# Minibinder variants against an oomycete glutaredoxin domain-containing protein

The target was a glutaredoxin domain-containing protein from Oomycota.

Target sequence: MVSAKESVEAQVAAAPVGVYSKTYCPHSTATKMLLTQLGVRYKVVELDQIPDGSEQQHALEQLTEQKTVPNVFVWGKSIGGNADVQDLHKDGKLEPLLKQHGGL

Starting binder: SSMSDEERAEAIEKLRKMYEKNGLPATEEYLKKAAAVILLLEKGDVSEEIREEAEEFMEQMDEDDIEMLKEEYEEFLEKEAEENG

Structure prediction before any mutation:
Amino acid sequence: MVSAKESVEAQVAAAPVGVYSKTYCPHSTATKMLLTQLGVRYKVVELDQIPDGSEQQHALEQLTEQKTVPNVFVWGKSIGGNADVQDLHKDGKLEPLLKQHGGL
Amino acid sequence: SSMSDEERAEAIEKLRKMYEKNGLPATEEYLKKAAAVILLLEKGDVSEEIREEAEEFMEQMDEDDIEMLKEEYEEFLEKEAEENG
């Protein structure tokens, strides 16, 4: 049996950029819109659409100390939520980070 | 329309303004549902239609997301009151 923590670890390792999201969340939508606008290749896990979403969200909190969505991963490491990603973009740091790690 | 309908329309406009000011996308469907939740949490005595919509959306949302919506809305109202004097 695969635990939610094992699922999260496998998912973040499988893609250069990943976004944990909920379909109803405006902050998650804003993050996805920005990444799409930049041409980023990213994978999405919609936690409200999967059976163990609450368990995966709990595992995410344990692994990253962030309880909320969106939770954005680059090269297996959380870089934060929508505010963090938008700030990186405004500061001109997001695109270089993504290019360095294969998401652009 | 009923007093509850007018109250929801007002909450929708406040939420729309809040999301626009913060640069966050929100559909009219989301705004209607979020407004129903806000009204239920603020007043508790809402029309059956608003109660059903709010409860259905709250089943989909986790509890922390519901609390964050409430806190964001309350913070927006406080800031708006300060700016308008």

All structures and effects on binding described here came from computation, not from experiment.

## L24D/Y30F/Q60D

Taken as a set, L24D/Y30F/Q60D appeared to strongly disfavor predicted binding. In the starting design, the first incumbent, loop residue L24 lay against target P26 and H27, Y30 in helix 2 against target P26, and Q60 in helix 3 against target Y24. The variant could not be placed reliably on the target. Carboxylates beside these rings may have been costly to shield from water.

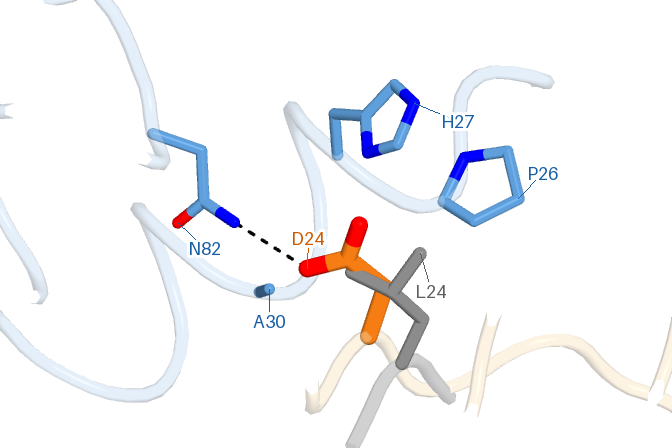
L24D near target P26, H27, A30 and N82, with the old side chain gray, the new one orange and target residues blue. Only one of the repeated predictions is pictured each time, with dashes for its possible hydrogen bonds; some don't hold up in repeat predictions, and the text doesn't count them.

## L24M/Y30H/D64E

As for L24M/Y30H/D64E, the binder ended up with far weaker predicted binding than the incumbent. The replacements altered two side chains around target P26 and lengthened D64 in helix 4, which had formed a salt bridge with target K67. Although hydrophobicity was kept at binder position 24 and charge at 64, no dependable binding mode emerged, leaving the cause unresolved.

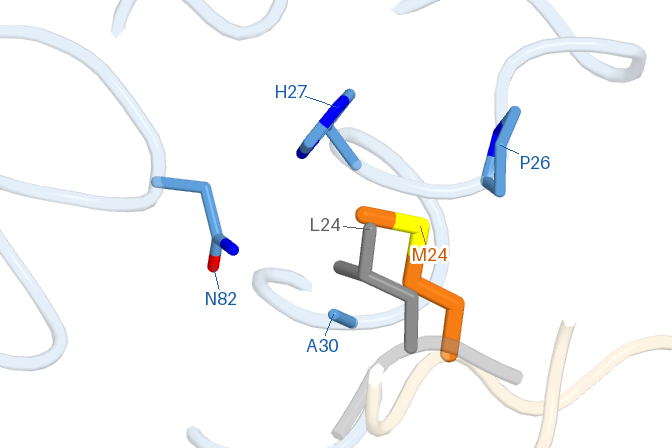
L24M beside target P26, H27, A30 and N82.

## D62V/D64T/D65N

When D62V/D64T/D65N was applied, predicted binding fell sharply. Binder D62, in the loop before helix 4, and D65, within that helix, had both paired with target K22 and hydrogen-bonded to target Y24, while D64 had paired with target K67. The variant had no trustworthy placement, plausibly because neutralizing the whole cluster left both lysines without their partners.

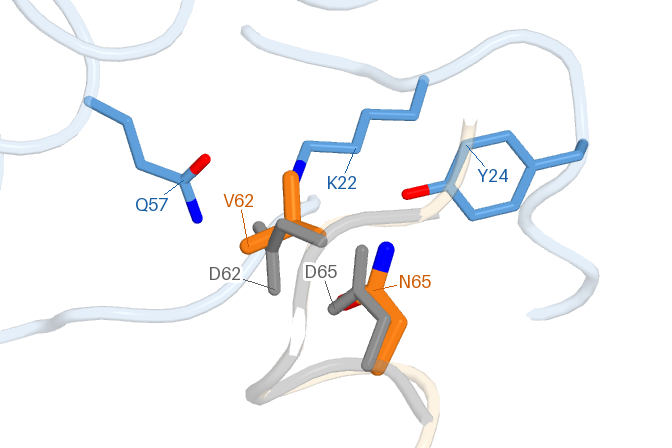
D65N and D62V laid onto the earlier design's pose, near target K22, Y24 and Q57.

## Q60H/D62I/D65M

Q60H/D62I/D65M was evaluated and predicted to bind more weakly than the incumbent. Binder H60 made backbone hydrogen bonds with target K22 and Y24. I62 rested against target Q57, K67 and T68, M65 against target T68 and V69, and binder A26 reached target P26. These gains apparently did not make up for leaving target K22 without either aspartate.

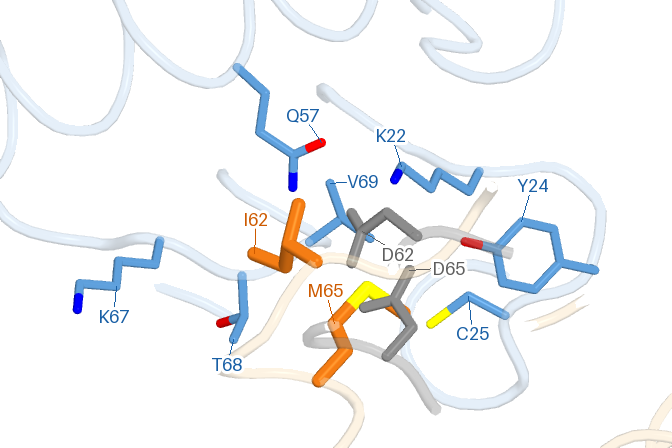
D65M and D62I among target K22, Y24, Q57, K67, T68 and V69.

## Y19W/F57H/Q60N

The Y19W/F57H/Q60N variant looked like a far worse binder than the incumbent in the predictions. Y19 in helix 1 had touched target P26, while F57 and Q60 in helix 3 had bordered target Y24. The modelled arrangement was too uncertain to read. A bulkier ring at the proline and smaller polar groups at the tyrosine may have spoiled the fit.

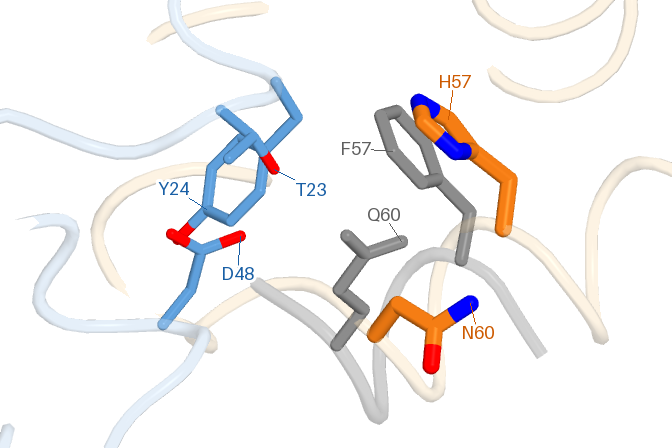
Q60N and F57H near target T23, Y24 and D48.

## L24M/Y30F/M61R

For L24M/Y30F/M61R, the predicted consequence for complex formation was a large loss. Besides changing two neighbors of target P26, it put a charge at loop position 61, where methionine had leaned on target Y24. No credible complex was obtained, so the effects of the three replacements could not be separated.

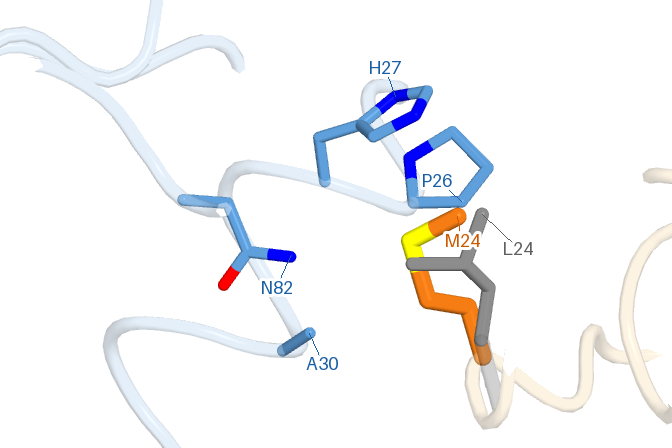
L24M laid onto the earlier design's pose, beside target P26, H27, A30 and N82.

## Y19F/P25W/Y30D

Taken together, Y19F/P25W/Y30D appeared to weigh heavily against predicted binding. Binder Y19 and Y30 had flanked target P26, and loop residue P25 had sat against T29, A30 and M33 on a target helix. The variant found no convincing position. Tryptophan may have been too large for the proline's site, and aspartate offered little nonpolar surface to target P26.

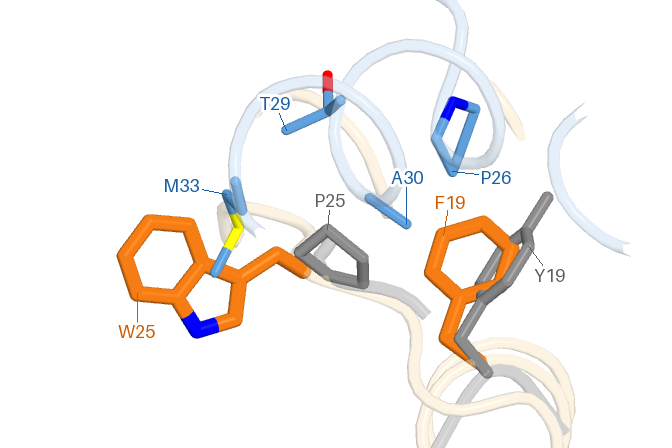
P25W and Y19F laid onto the earlier design's pose, near target P26, T29, A30 and M33.

## P25Y/Y30H/D65E

With P25Y/Y30H/D65E, the binder ended up predicted to bind much worse than the incumbent. Binder Y25 still reached target T29 and M33 but missed A30, and H30 stayed against target P26. E65 kept the salt bridge to target K22 but lost its hold on target Y24, while binder D62 lost its bonds to both. The larger side chains at 25 and 65 may have disturbed the fit despite the preserved charge.

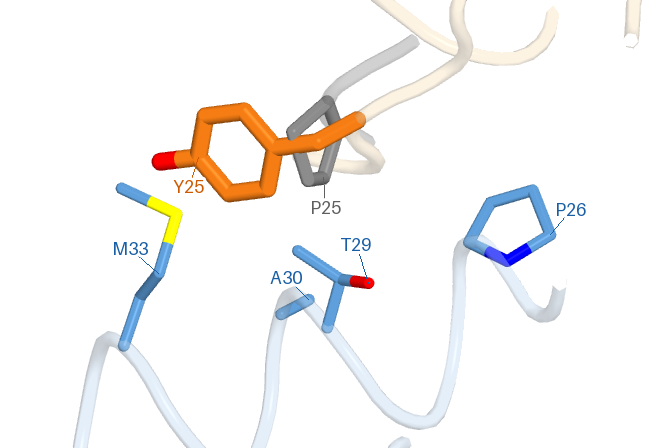
P25Y beside target P26, T29, A30 and M33.

## Y30F/M61Q/D64N

Once Y30F/M61Q/D64N was introduced, predicted binding went down. Binder F30 touched both target Y24 and P26, but Q61 left Y24 and only grazed target K22. N64 remained against target K67 without a salt bridge. Binder D62 gave up its bonds to target K22 and Y24 to lie against target Q57, and D65 switched its hydrogen bond from Y24 to Q57. The lost charge pairs may have outweighed the added packing.

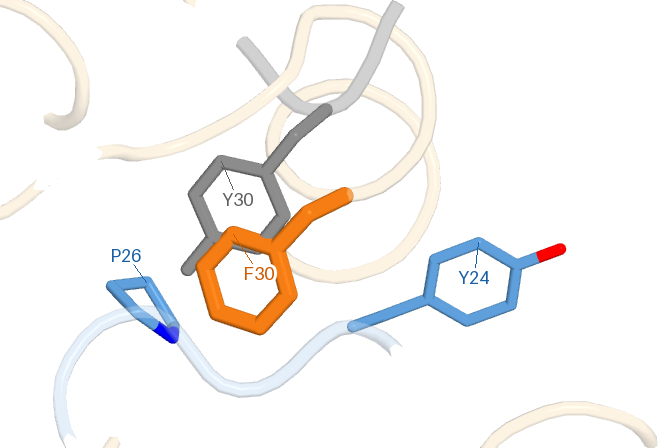
Y30F beside target Y24 and P26.

## S2P

On evaluation, S2P was predicted to bind more strongly than the incumbent, and it became the new incumbent. Neither serine nor proline at this position, at the start of helix 1, made a lasting contact with the target, so contacts did not explain the gain. Proline often suits the first turn of a helix and may have steadied the binder.

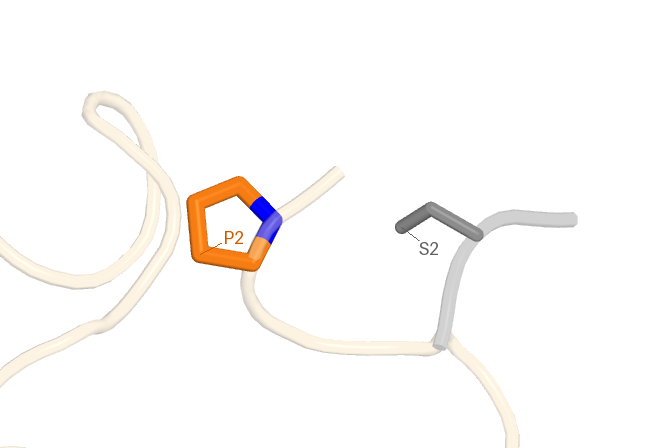
S2P, with the old binder laid onto the new pose and no target residue close enough to draw.

## L24D

The L24D variant looked like a much poorer predicted binder than the incumbent, which was retained. The aspartate still touched target P26 and H27 and even added hydrogen bonds to target H27 and N82. Elsewhere, binder Q60 lost a hydrogen bond to target D48, and D62 lost its bonds to target K22 and Y24. The new hydrogen bonds probably failed to repay the cost of partly burying a charge where leucine had been.

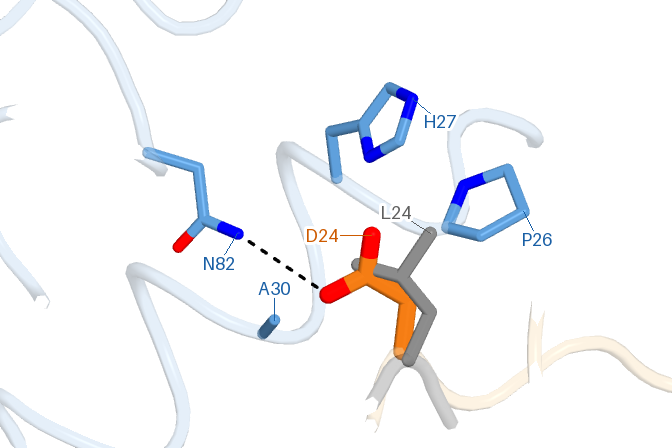
L24D beside target P26, H27, A30 and N82.

## E53L/Q60K/M68Q

The computed effect of E53L/Q60K/M68Q on complex formation was a loss relative to the incumbent. Binder position 53 in helix 3 stayed clear of the target, and position 68 in helix 4 only brushed target T68 before and after. The clearest change was at 60. Glutamine had hydrogen-bonded to target T23 and D48 and rested on Y24, whereas lysine merely skimmed Y24. That made Q60K the likeliest cause, though it was not tested alone.

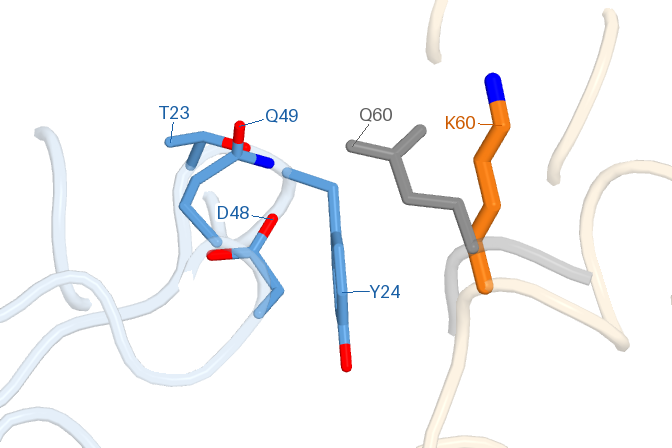
Q60K near target T23, Y24, D48 and Q49.

## P25L

Taken on its own, P25L appeared to strongly disfavor binding in the model. Proline had fitted against target T29, A30 and M33, but leucine kept no consistent contact with the target. Hydrophobicity alone thus seemed insufficient. Proline's compact ring and restricted backbone probably shaped the loop for this surface, consistent with the poor results of the variants containing P25W and P25Y.

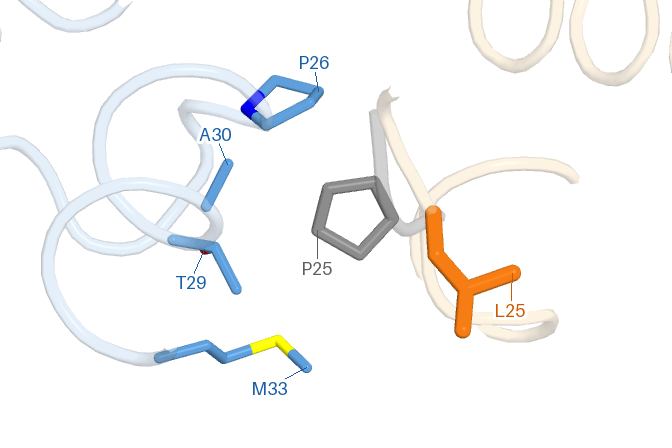
P25L near target P26, T29, A30 and M33.

## E72Y

As for E72Y, the binder ended up far below the incumbent in predicted affinity. E72 in helix 4 had only just reached target H27, and tyrosine made no stable contact. The salt bridge between binder D64 and target K67 also disappeared. The slight local contact hardly explained so large a drop, although the aromatic ring might have shifted helix 4.

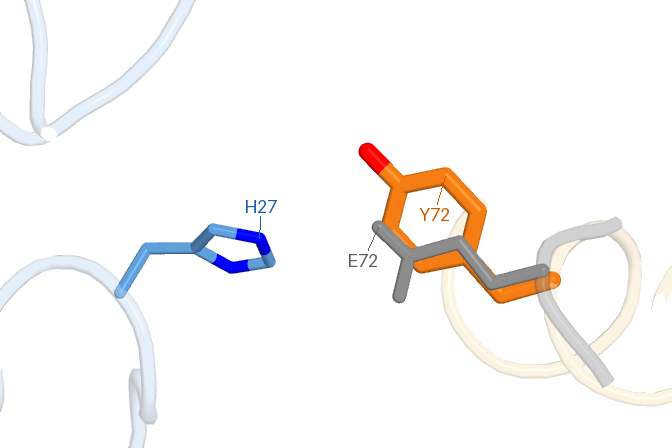
E72Y near target H27.

## D64I/D65A/M68Y

When D64I/D65A/M68Y was applied to helix 4, expected binding declined. Binder I64 touched target K67 but could not pair with its charge. A65 lost the salt bridge to target K22 and the hydrogen bond to target Y24, and Y68 made only glancing contact with target H27 and T68. Binder D62 also lost its backbone hydrogen bond to Y24. Nonpolar groups seemed poor substitutes for acids facing the lysines.

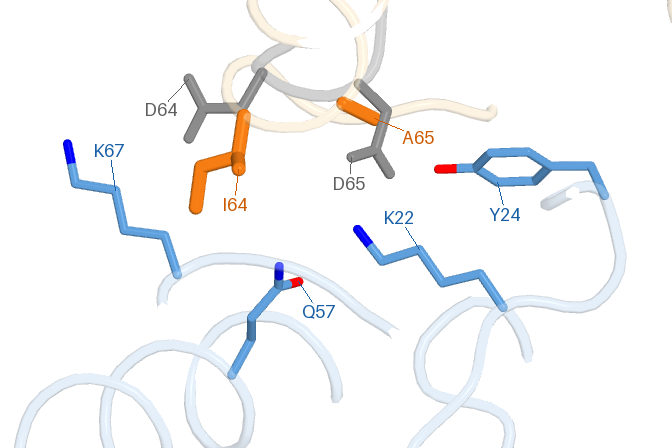
D65A and D64I near target K22, Y24, Q57 and K67.

## D62T/M68Q/E78R

D62T/M68Q/E78R was evaluated, was predicted to bind more strongly, and replaced the incumbent. Binder T62 gave up the bonds to target K22 and Y24 and settled against S54 and Q57 on a target helix. Q68 made fuller contact with target T68, while position 78 in helix 4 remained outside the interface.

The neighbors rearranged too. Binder Q60 traded its contacts with target Y24 and D48 for a backbone hydrogen bond to K22, M61 left Y24, and A26 met target P26. Binder D64 came close to the like charge of target E61. No single replacement could be credited, but the salt bridge from position 62 proved dispensable here, perhaps because binder D65 still paired with K22.

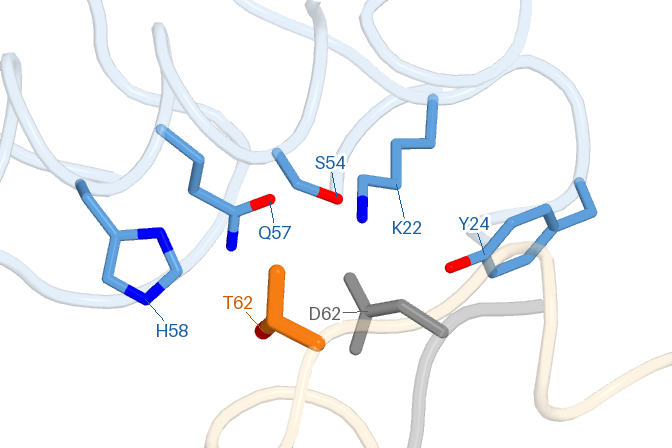
D62T among target K22, Y24, S54, Q57 and H58.

## K32E/E53L/E59K

The K32E/E53L/E59K variant looked like a better predicted binder than the incumbent and took its place. Binder position 32 in helix 2 and positions 53 and 59 in helix 3 had no persistent target contact before or after. Contacts therefore offered no explanation, though helix stability or charge distribution may have contributed.

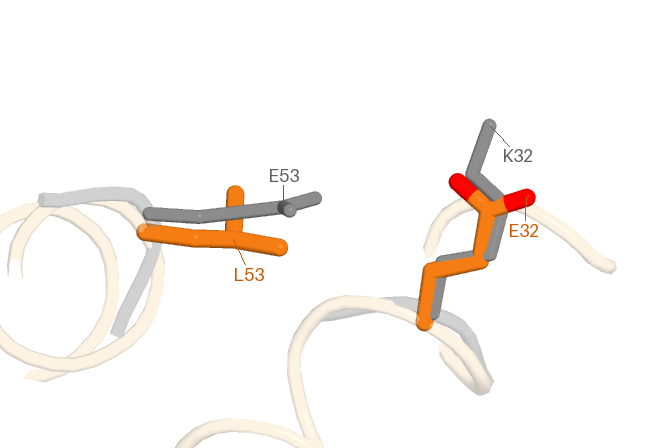
K32E and E53L, with no target residue close enough to draw.

## The resulting design

The best design carried S2P/K32E/E53L/E59K/D62T/M68Q/E78R. It was predicted to bind far better than the starting design, with a confidently modelled interface.

Final binder: SPMSDEERAEAIEKLRKMYEKNGLPATEEYLEKAAAVILLLEKGDVSEEIRELAEEFMKQMTEDDIEQLKEEYEEFLRKEAEENG

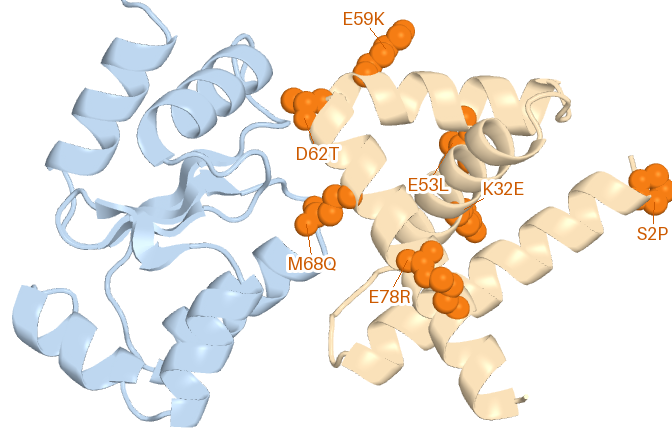
The whole final complex, with the target pale blue, the binder pale orange and side chains that differ from the start as orange spheres.

## What the predictions favored

The predictions favored nonpolar and aromatic packing around target Y24 and P26. Binder Y19, L24, A26 and Y30 surrounded P26, while Y30 and F57 met Y24. The firmest evidence came from single replacements, which supported leucine over aspartate at 24, proline over leucine at 25 against target T29, A30 and M33, and glutamate over tyrosine at 72. In the final model, binder E72 hydrogen-bonded to target H27.

The rest of the interface favored polar side chains. Binder D65 paired with target K22 and hydrogen-bonded to Q57, Q60 made a backbone hydrogen bond with K22, and D64 lay against K67. Every variant that changed 60, 64 or 65 fared worse, though always with other replacements present. A small, neutral threonine at 62 suited target S54 and Q57, and glutamine at 68 suited target T68.

The predictions argued against an acid at binder position 24, larger side chains at 25, an aromatic ring at 72, and stripping the acids from the start of helix 4. Extra contacts did not ensure a gain, and two of the three improvements came entirely from positions outside the interface.